Tuning a nanobody against a SnoaL-like protein

The starting design was a 122-residue nanobody with no settled position on its target, a SnoaL-like domain-containing protein. All structures and binding outcomes described here were computed, and none was measured in an experiment.

Target sequence: MTSSASIPSLDGRRFTMVSSTTSVVDADAPSEFVYREKDGAIWGDYSGDTVTFGRFVGTRTGDTIWVSFVHVLAADGTVVTGNGESELELTDDGRIRLVEHYEMHDLPQLSVCEEPAAA

Starting nanobody: EVQLVESGGGLVQPGRSLTLSCAASGFTVSKSAMGWYRQAPGKQRELVALINSDTTQYADSVKGRFTISRDNAKNSIYLQMNSLRPEDTALYYCAKFLPVPWYYDDDDQAYWGQGTQVTVSS

In silico complex, binder last:
Amino acid sequence: MTSSASIPSLDGRRFTMVSSTTSVVDADAPSEFVYREKDGAIWGDYSGDTVTFGRFVGTRTGDTIWVSFVHVLAADGTVVTGNGESELELTDDGRIRLVEHYEMHDLPQLSVCEEPAAA
Amino acid sequence: EVQLVESGGGLVQPGRSLTLSCAASGFTVSKSAMGWYRQAPGKQRELVALINSDTTQYADSVKGRFTISRDNAKNSIYLQMNSLRPEDTALYYCAKFLPVPWYYDDDDQAYWGQGTQVTVSS
């Protein structure tokens, strides 16, 4: 069992990108992610304006997740694969945040996804 | 449709300066992440500067010498290149990044302009 301060399971949770060093996020049409989690395994699907469809699979160790992904670009149907590593955080109101650091031609980048605020 | 038109390249002596311009149409530059790439003959294309909102980033090879900036009224971005070196010789491209959710090779992450040649030679 996790401690009382542990970040909860991602299973059944939805996330959208809220900031990125390589994009200005459009709040009306963000990429949407659906996560599953069981026994340290992470997987799910996503789509958005620039991605027709994507899937990921990976693992969770504590508050770190690592995924391999594949997606189809909406612009031309190119299939893209890669890897991502995110740290999990909780917001003050209890939503889960995923923070990914990565590099683009040796330049550090940052992407942040969060659960949507309650309607 | 998205269009990016670079200008300002040329032949200059080492130690001199150039300013590159990129006029954008089909989108608003203030609402996009934008950058400058360069490609020298026989080399991979590299990102040299990035601007997103109020944040800028630079490749180590140009840090302190190049400055990226944006003029929202002209819907344009610029690259001020100071203390130019022969190693800066390249075709320079303006780029608009696609907002994708995961990292991958950035050749697929952007719309590109035609490029403007910068040649630094004695």

Residues are numbered sequentially along each chain, without an antibody numbering scheme. Every mutation was in the nanobody, and each candidate was built from and compared with the best design so far, called the reference.

The first candidate carried p.Gln109Leu in CDR3, the third binding loop, where the glutamine had no reliable contacts. Predicted binding stayed about the same. Trading a polar amide for a hydrophobic side chain left the placement uncertain, and the mutation was not kept.

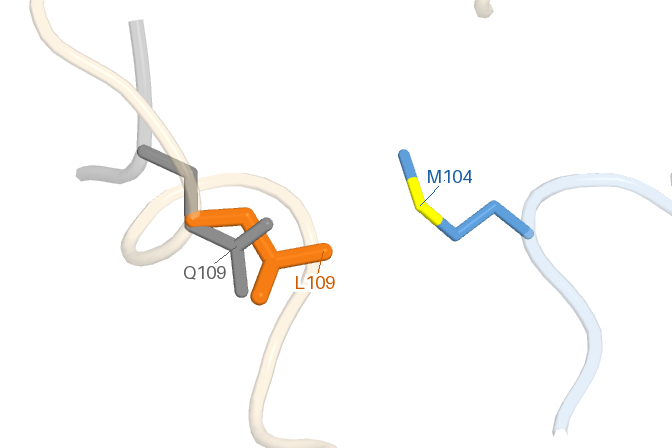
The p.Gln109Leu site with target Met104, showing the old side chain in gray, the new one in orange and the target in blue. Only one of the repeated predictions is pictured each time, with dashes for its possible hydrogen bonds; the discussion ignores those that don't recur across predictions.

Next came p.Phe97Pro and p.Tyr103Ser, removing two CDR3 aromatic rings whose partners were unknown. Computed binding hardly moved. The nanobody still had no dependable pose from which to interpret the changes, and the starting design remained the reference.

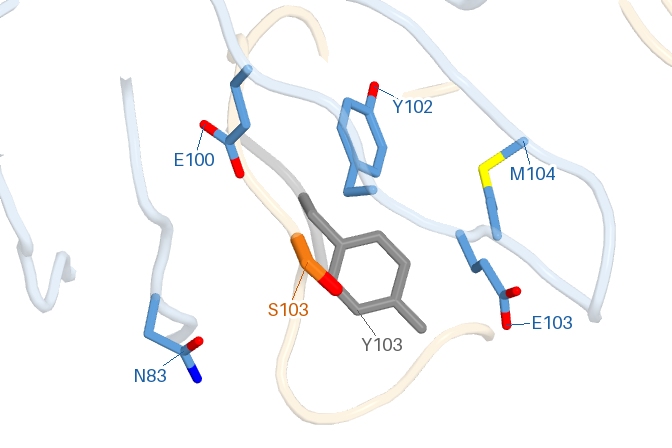
The p.Tyr103Ser site with target Asn83, Glu100, Tyr102, Glu103 and Met104.

The mutations p.Leu98Ile and p.Val100Gly changed two more CDR3 residues without established contacts. Predicted affinity was essentially unchanged, and neither was retained. A pose did emerge, but Ile98 only grazed target Leu73 and Gly100 only brushed target Met17, probably burying too little surface to matter.

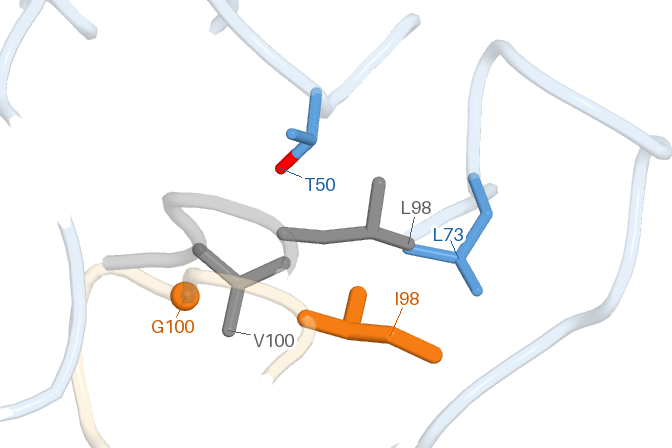
The p.Val100Gly and p.Leu98Ile sites with target Thr50 and Leu73.

Another candidate paired p.Gln57Lys in CDR2 with p.Phe97Thr in CDR3, where neither original residue had a defined partner. Predicted binding was weaker, and the pair was dropped. With no trustworthy pose, the loss could not be traced to either the added charge or the missing ring.

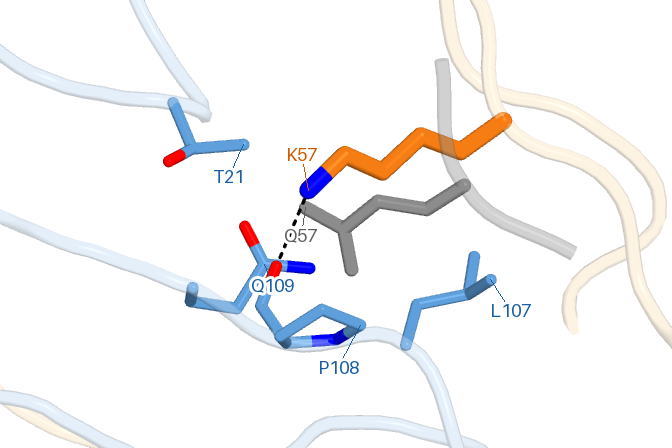
The p.Gln57Lys site with target Thr21, Leu107, Pro108 and Gln109.

In CDR2, p.Leu50Trp and p.Asn52Gln enlarged two side chains whose contacts were likewise undetermined. Computed binding went down, so the starting design stayed in place. The candidate's position on the target was too uncertain to offer an explanation.

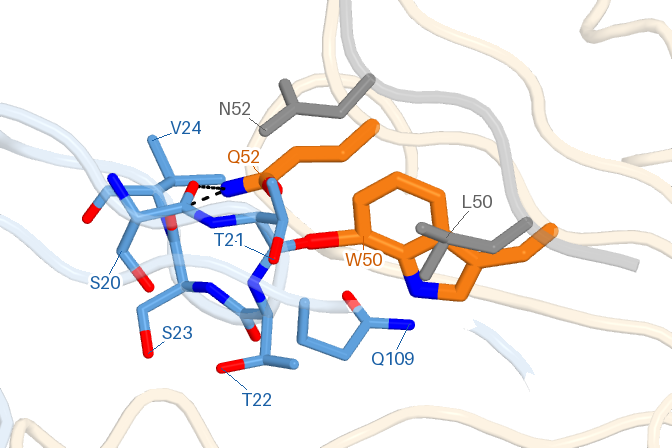
The p.Asn52Gln and p.Leu50Trp sites with target Ser20 through Val24 and Gln109.

The next pairing was p.Lys31Arg in CDR1 and p.Val100Phe in CDR3, again at residues with no assignable contacts. Predicted affinity rose, and this candidate became the reference. It had a defined pose, with Phe100 nestled against target Phe33, Tyr46, Val51, Phe69 and His71, while Arg31 merely skimmed target Val24. A phenyl ring plausibly filled this largely aromatic pocket better than the short valine could, although this comparison alone did not separate the two mutations.

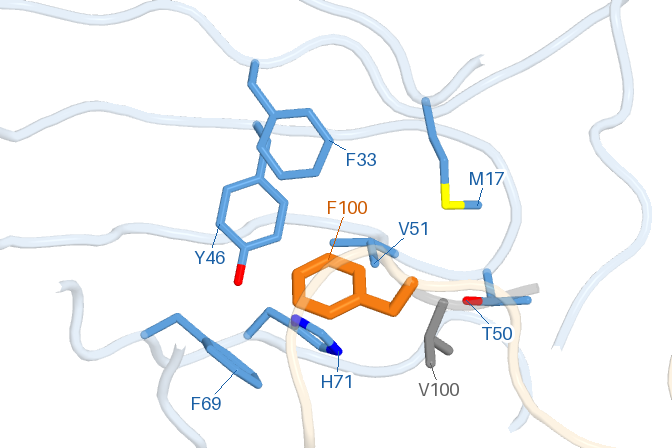
The p.Val100Phe site with target Phe33, Tyr46, Val51, Phe69 and His71.

On that background, p.Ala33Leu, p.Leu98Asn and p.Phe100Leu were tried together. Ala33 in CDR1 had rested on target Thr22 and Ser23, Leu98 on target Leu73, and Phe100 in the aromatic pocket. The combination was expected to reduce affinity and was set aside. The pose became uncertain again. Crowding at position 33, a polar group beside a target leucine and the loss of the ring could each have contributed.

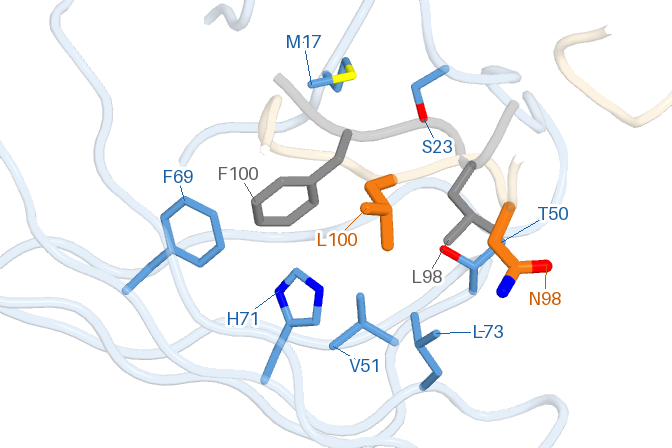
The p.Phe100Leu and p.Leu98Asn sites with target Val51, Phe69, His71 and Leu73.

The following candidate combined p.Asn52Ile with p.Phe100Thr. Asn52 in CDR2 had hydrogen-bonded to the backbone of target Ser20, Thr21 and Ser23, while Phe100 had occupied the pocket. Predicted binding was far weaker, and the reference stood. No reliable pose remained. Isoleucine's side chain cannot form hydrogen bonds and threonine is small and polar, so two separate anchors were probably lost at once.

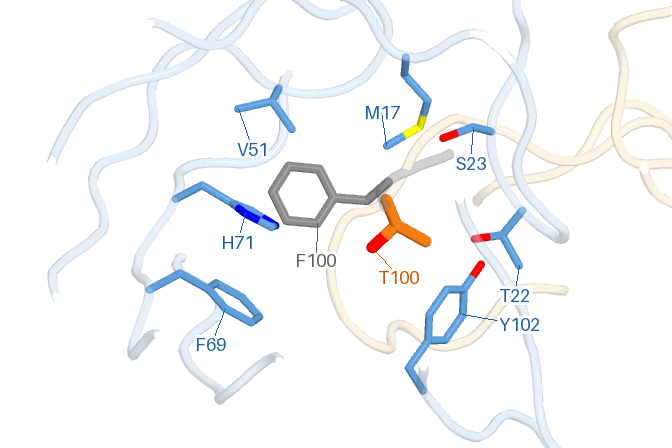
The p.Phe100Thr site with target Met17, Val51, Phe69, His71 and Tyr102.

Then p.Arg31Lys restored the original CDR1 lysine, alongside p.Thr55Ser in CDR2. Arg31 had only just reached target Val24, and Thr55 had no consistent partner. Computed binding held about level, leaving the reference unchanged. Lys31 and Ser55 were as peripheral as the residues they replaced. Because the arginine appeared dispensable, the earlier gain most likely came from Phe100.

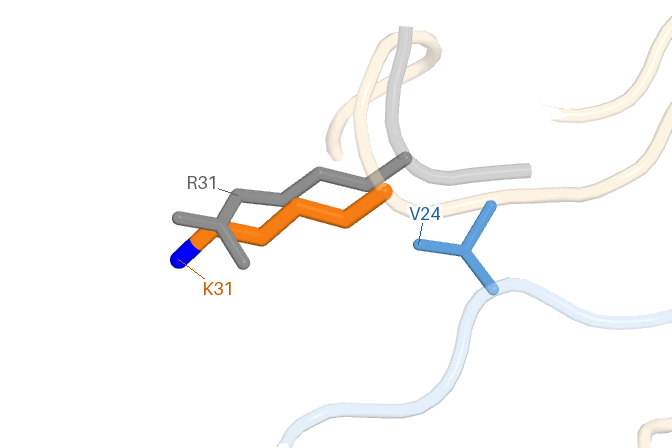
The p.Arg31Lys site with target Val24.

Further along CDR3 came p.Trp102Arg and p.Tyr103Asn. Trp102 had lain against target Phe33, Phe56, Val67, Phe69, Gly84 and Glu100. Tyr103 had leaned on target Tyr102 and shared a backbone-to-backbone hydrogen bond with target Asn83. Predicted affinity fell sharply, and both mutations were discarded. The candidate lacked a settled pose. Putting a charged arginine into a mostly hydrophobic cavity was a likely cause, though its effect was not isolated.

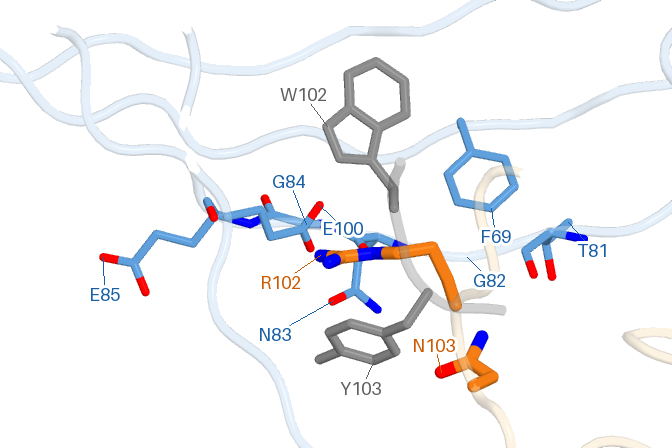
The p.Trp102Arg and p.Tyr103Asn mutations laid onto the reference pose, with target Phe69, Asn83, Gly84 and Glu100.

A three-part CDR3 candidate carried p.Leu98Ile, p.Tyr103Arg and p.Gln109Leu. Leu98 had contacted target Leu73, Tyr103 had engaged target Asn83 and Tyr102, and the nanobody's Gln109 had lightly touched target Leu73 and Val80. Predicted binding was stronger, and all three entered the reference. Ile98 now met target Thr50 as well as Leu73, Arg103 preserved the tyrosine's contacts, and Leu109 settled onto target Val80. Closer hydrophobic packing may have helped. The mutations at 98 and 109 had appeared in neutral candidates earlier, perhaps because the loop was not yet anchored, but none of the three could be credited alone.

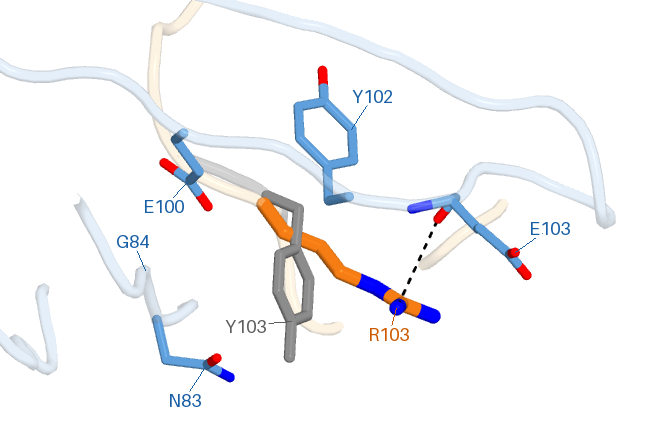
The p.Tyr103Arg site with target Asn83, Gly84, Glu100, Tyr102 and Glu103.

The single mutation p.Phe97Ile replaced a CDR3 ring that had rested against target Met104. Computed binding went up, and the mutation was carried forward. Ile97 kept that contact, and the nanobody's Leu50 now reached the same methionine. Its Gln57 switched a hydrogen bond from the backbone of target Pro108 to target Gln109, while its Pro101 lost a backbone hydrogen bond to target Ser111. The more compact hydrophobic side chain may have let neighboring residues close around the methionine.

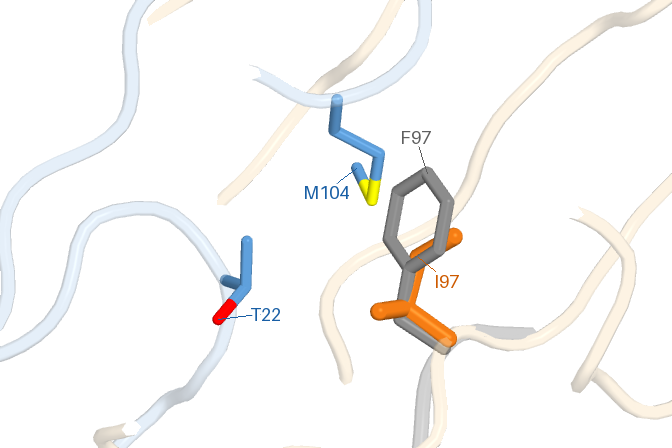
The p.Phe97Ile site with target Thr22 and Met104.

In CDR1, p.Ala33Tyr put a phenol ring where a methyl group had touched target Thr22. Predicted affinity fell, so alanine stayed. Tyr33 packed against and hydrogen-bonded to target Gln109, and some contacts formed elsewhere. However, the nanobody's Asn52 lost its bonds to the backbone of target Ser20 and Ser23, and its framework Arg45 lost a backbone bond to target His105. The extra bulk probably displaced interactions worth more than those it added.

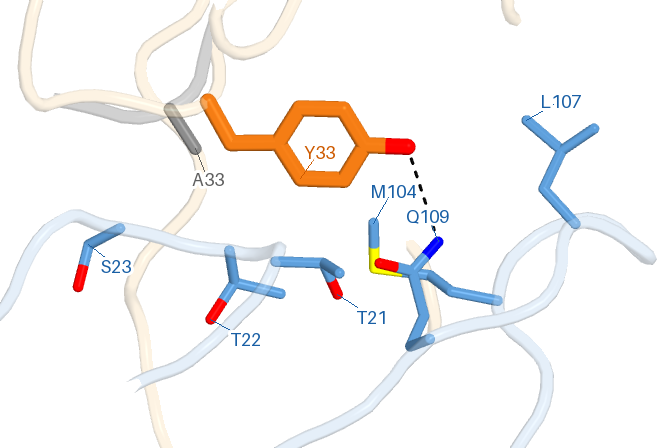
The p.Ala33Tyr site with target Thr21, Thr22, Ser23 and Gln109.

Two side chains grew with p.Ser53Tyr and p.Tyr104Trp. Ser53 in CDR2 had made glancing contact with target Val24, whereas Tyr104 in CDR3 had packed against target Phe69, His71 and Val80 and hydrogen-bonded to that histidine. The pair was expected to reduce affinity greatly and was not adopted. Tyr53 sat more fully on target Val24, but Trp104 lost the hydrogen bond and the contact with target Val80. Despite some new contacts elsewhere, Phe100 also parted from target Val51, and Trp102 lost a hydrogen bond to target Ser86. The larger ring at 104 may have disturbed the whole aromatic cluster, though Tyr53 could have shared the blame.

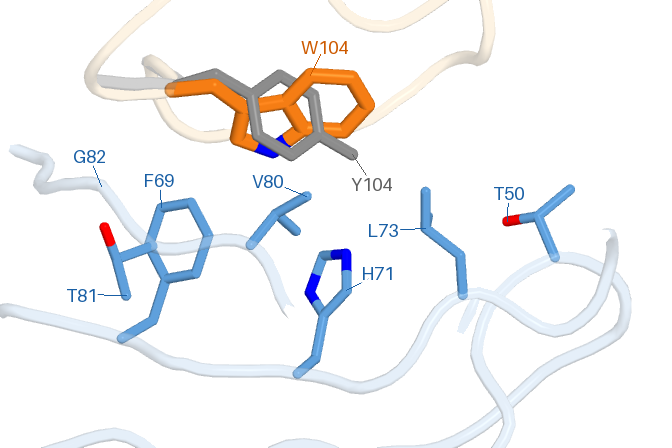
The p.Tyr104Trp site with target Phe69, His71, Leu73 and Val80.

Another candidate brought together p.Leu50Pro, p.Pro99Asn and p.Tyr104Asn. Leu50 had touched target Met104, Pro99 had lain against target Ser23 and Thr50, and Tyr104 had engaged target Phe69, His71 and Val80. Computed binding declined, and the reference was retained. Pro50 met target Leu107 and Asn99 hydrogen-bonded to target Thr22 and Tyr102, but Asn104 made only faint contacts and Phe100 slipped away from target Phe69 and His71. The new polar bonds apparently did not repay the lost packing, and removing a proline may also have loosened CDR3.

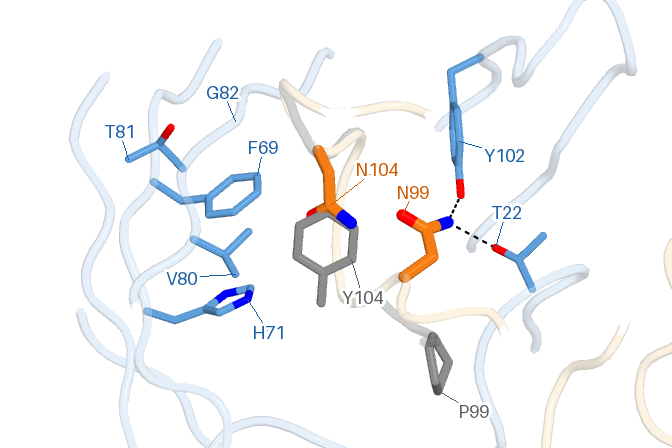
The p.Tyr104Asn and p.Pro99Asn sites with target Thr22, Phe69, His71, Val80 and Tyr102.

The mutations p.Ala33His, p.Asn52Ser and p.Arg103Leu spanned all three binding loops. Ala33 had contacted target Thr22, Asn52 had bonded to the surrounding target backbone, and Arg103 had met target Asn83 and Tyr102. Predicted binding was much weaker, and none was kept. His33 and Ser52 both touched target Thr22, but the asparagine's hydrogen bonds were gone. Leu103 held the backbone bond to target Asn83 while losing target Tyr102. Serine was plausibly too short to replace the amide, and a larger residue at 33 may have compounded the problem.

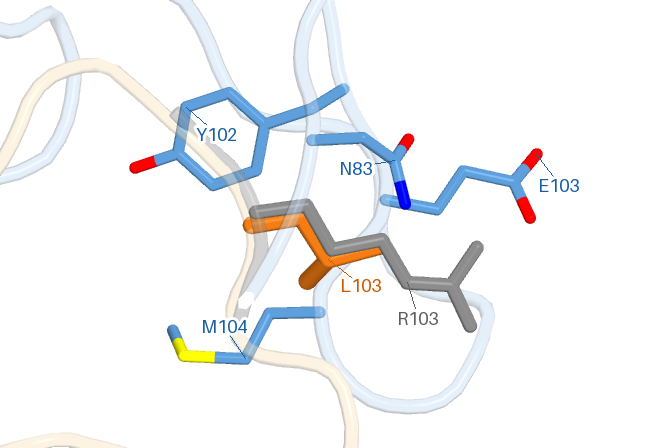
The p.Arg103Leu site with target Asn83, Tyr102, Glu103 and Met104.

Within CDR3, p.Phe100Ser was combined with p.Arg103Tyr. Phe100 had filled the aromatic pocket, and Arg103 had lain along target Tyr102 with its backbone bonded to target Asn83. Computed binding dropped steeply, and the reference held. Ser100 scarcely reached target Met17, Thr50 and His71. Tyr103 packed against target Tyr102 and Met104, with its backbone now bonded to target Glu100. Since an earlier, well-seated reference had carried tyrosine at 103, the vacated pocket was the likelier main cause.

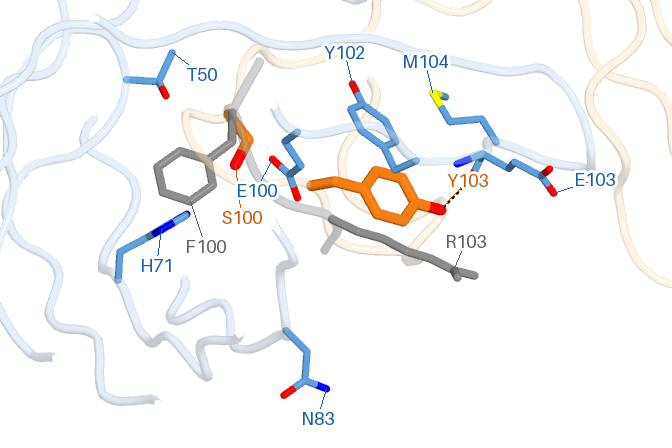
The p.Phe100Ser and p.Arg103Tyr sites with target Thr50, His71, Asn83, Glu100 and Tyr102.

The best design overall carried p.Lys31Arg, p.Phe97Ile, p.Leu98Ile, p.Val100Phe, p.Tyr103Arg and p.Gln109Leu. Its predicted binding was far stronger than that of the starting nanobody, and its interface was modelled with confidence.

Final nanobody: EVQLVESGGGLVQPGRSLTLSCAASGFTVSRSAMGWYRQAPGKQRELVALINSDTTQYADSVKGRFTISRDNAKNSIYLQMNSLRPEDTALYYCAKIIPFPWRYDDDDLAYWGQGTQVTVSS

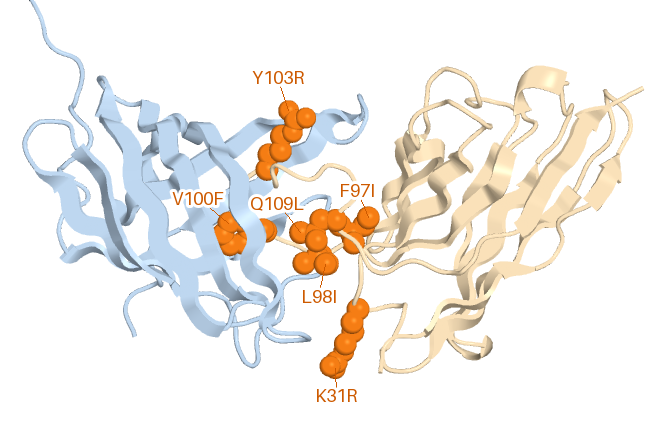
The whole final complex, with the target in pale blue, the nanobody in pale orange and side chains that differ from the start as orange spheres.

Above all, the predictions favored a CDR3 that fitted aromatic side chains against the target's hydrophobic strands. Phe100 sat among target Phe33, Tyr46 and Phe69, Trp102 reached target Phe56 and Val67, and Tyr104 combined packing with a hydrogen bond to target His71. Pro99 and Pro101 added contacts and probably shaped the loop. Position 103 bonded to target Asn83 through its backbone and accommodated either arginine or tyrosine against target Tyr102.

Around that core, the predictions favored aliphatic residues at nanobody positions 97, 98 and 109, facing target Met104, Leu73 and Val80 respectively. They also favored a small alanine at 33 and an asparagine at 52 to hydrogen-bond with the target backbone from Ser20 to Ser23. Nanobody positions 31 and 55 tolerated conservative swaps. The changes to avoid were bulk at 33 and, judging from combined mutations, loss of the asparagine at 52, smaller or polar residues at 100, charge at 102, and a much smaller or larger residue at 104. Extra contacts elsewhere did not rescue predicted affinity once these anchors were disturbed.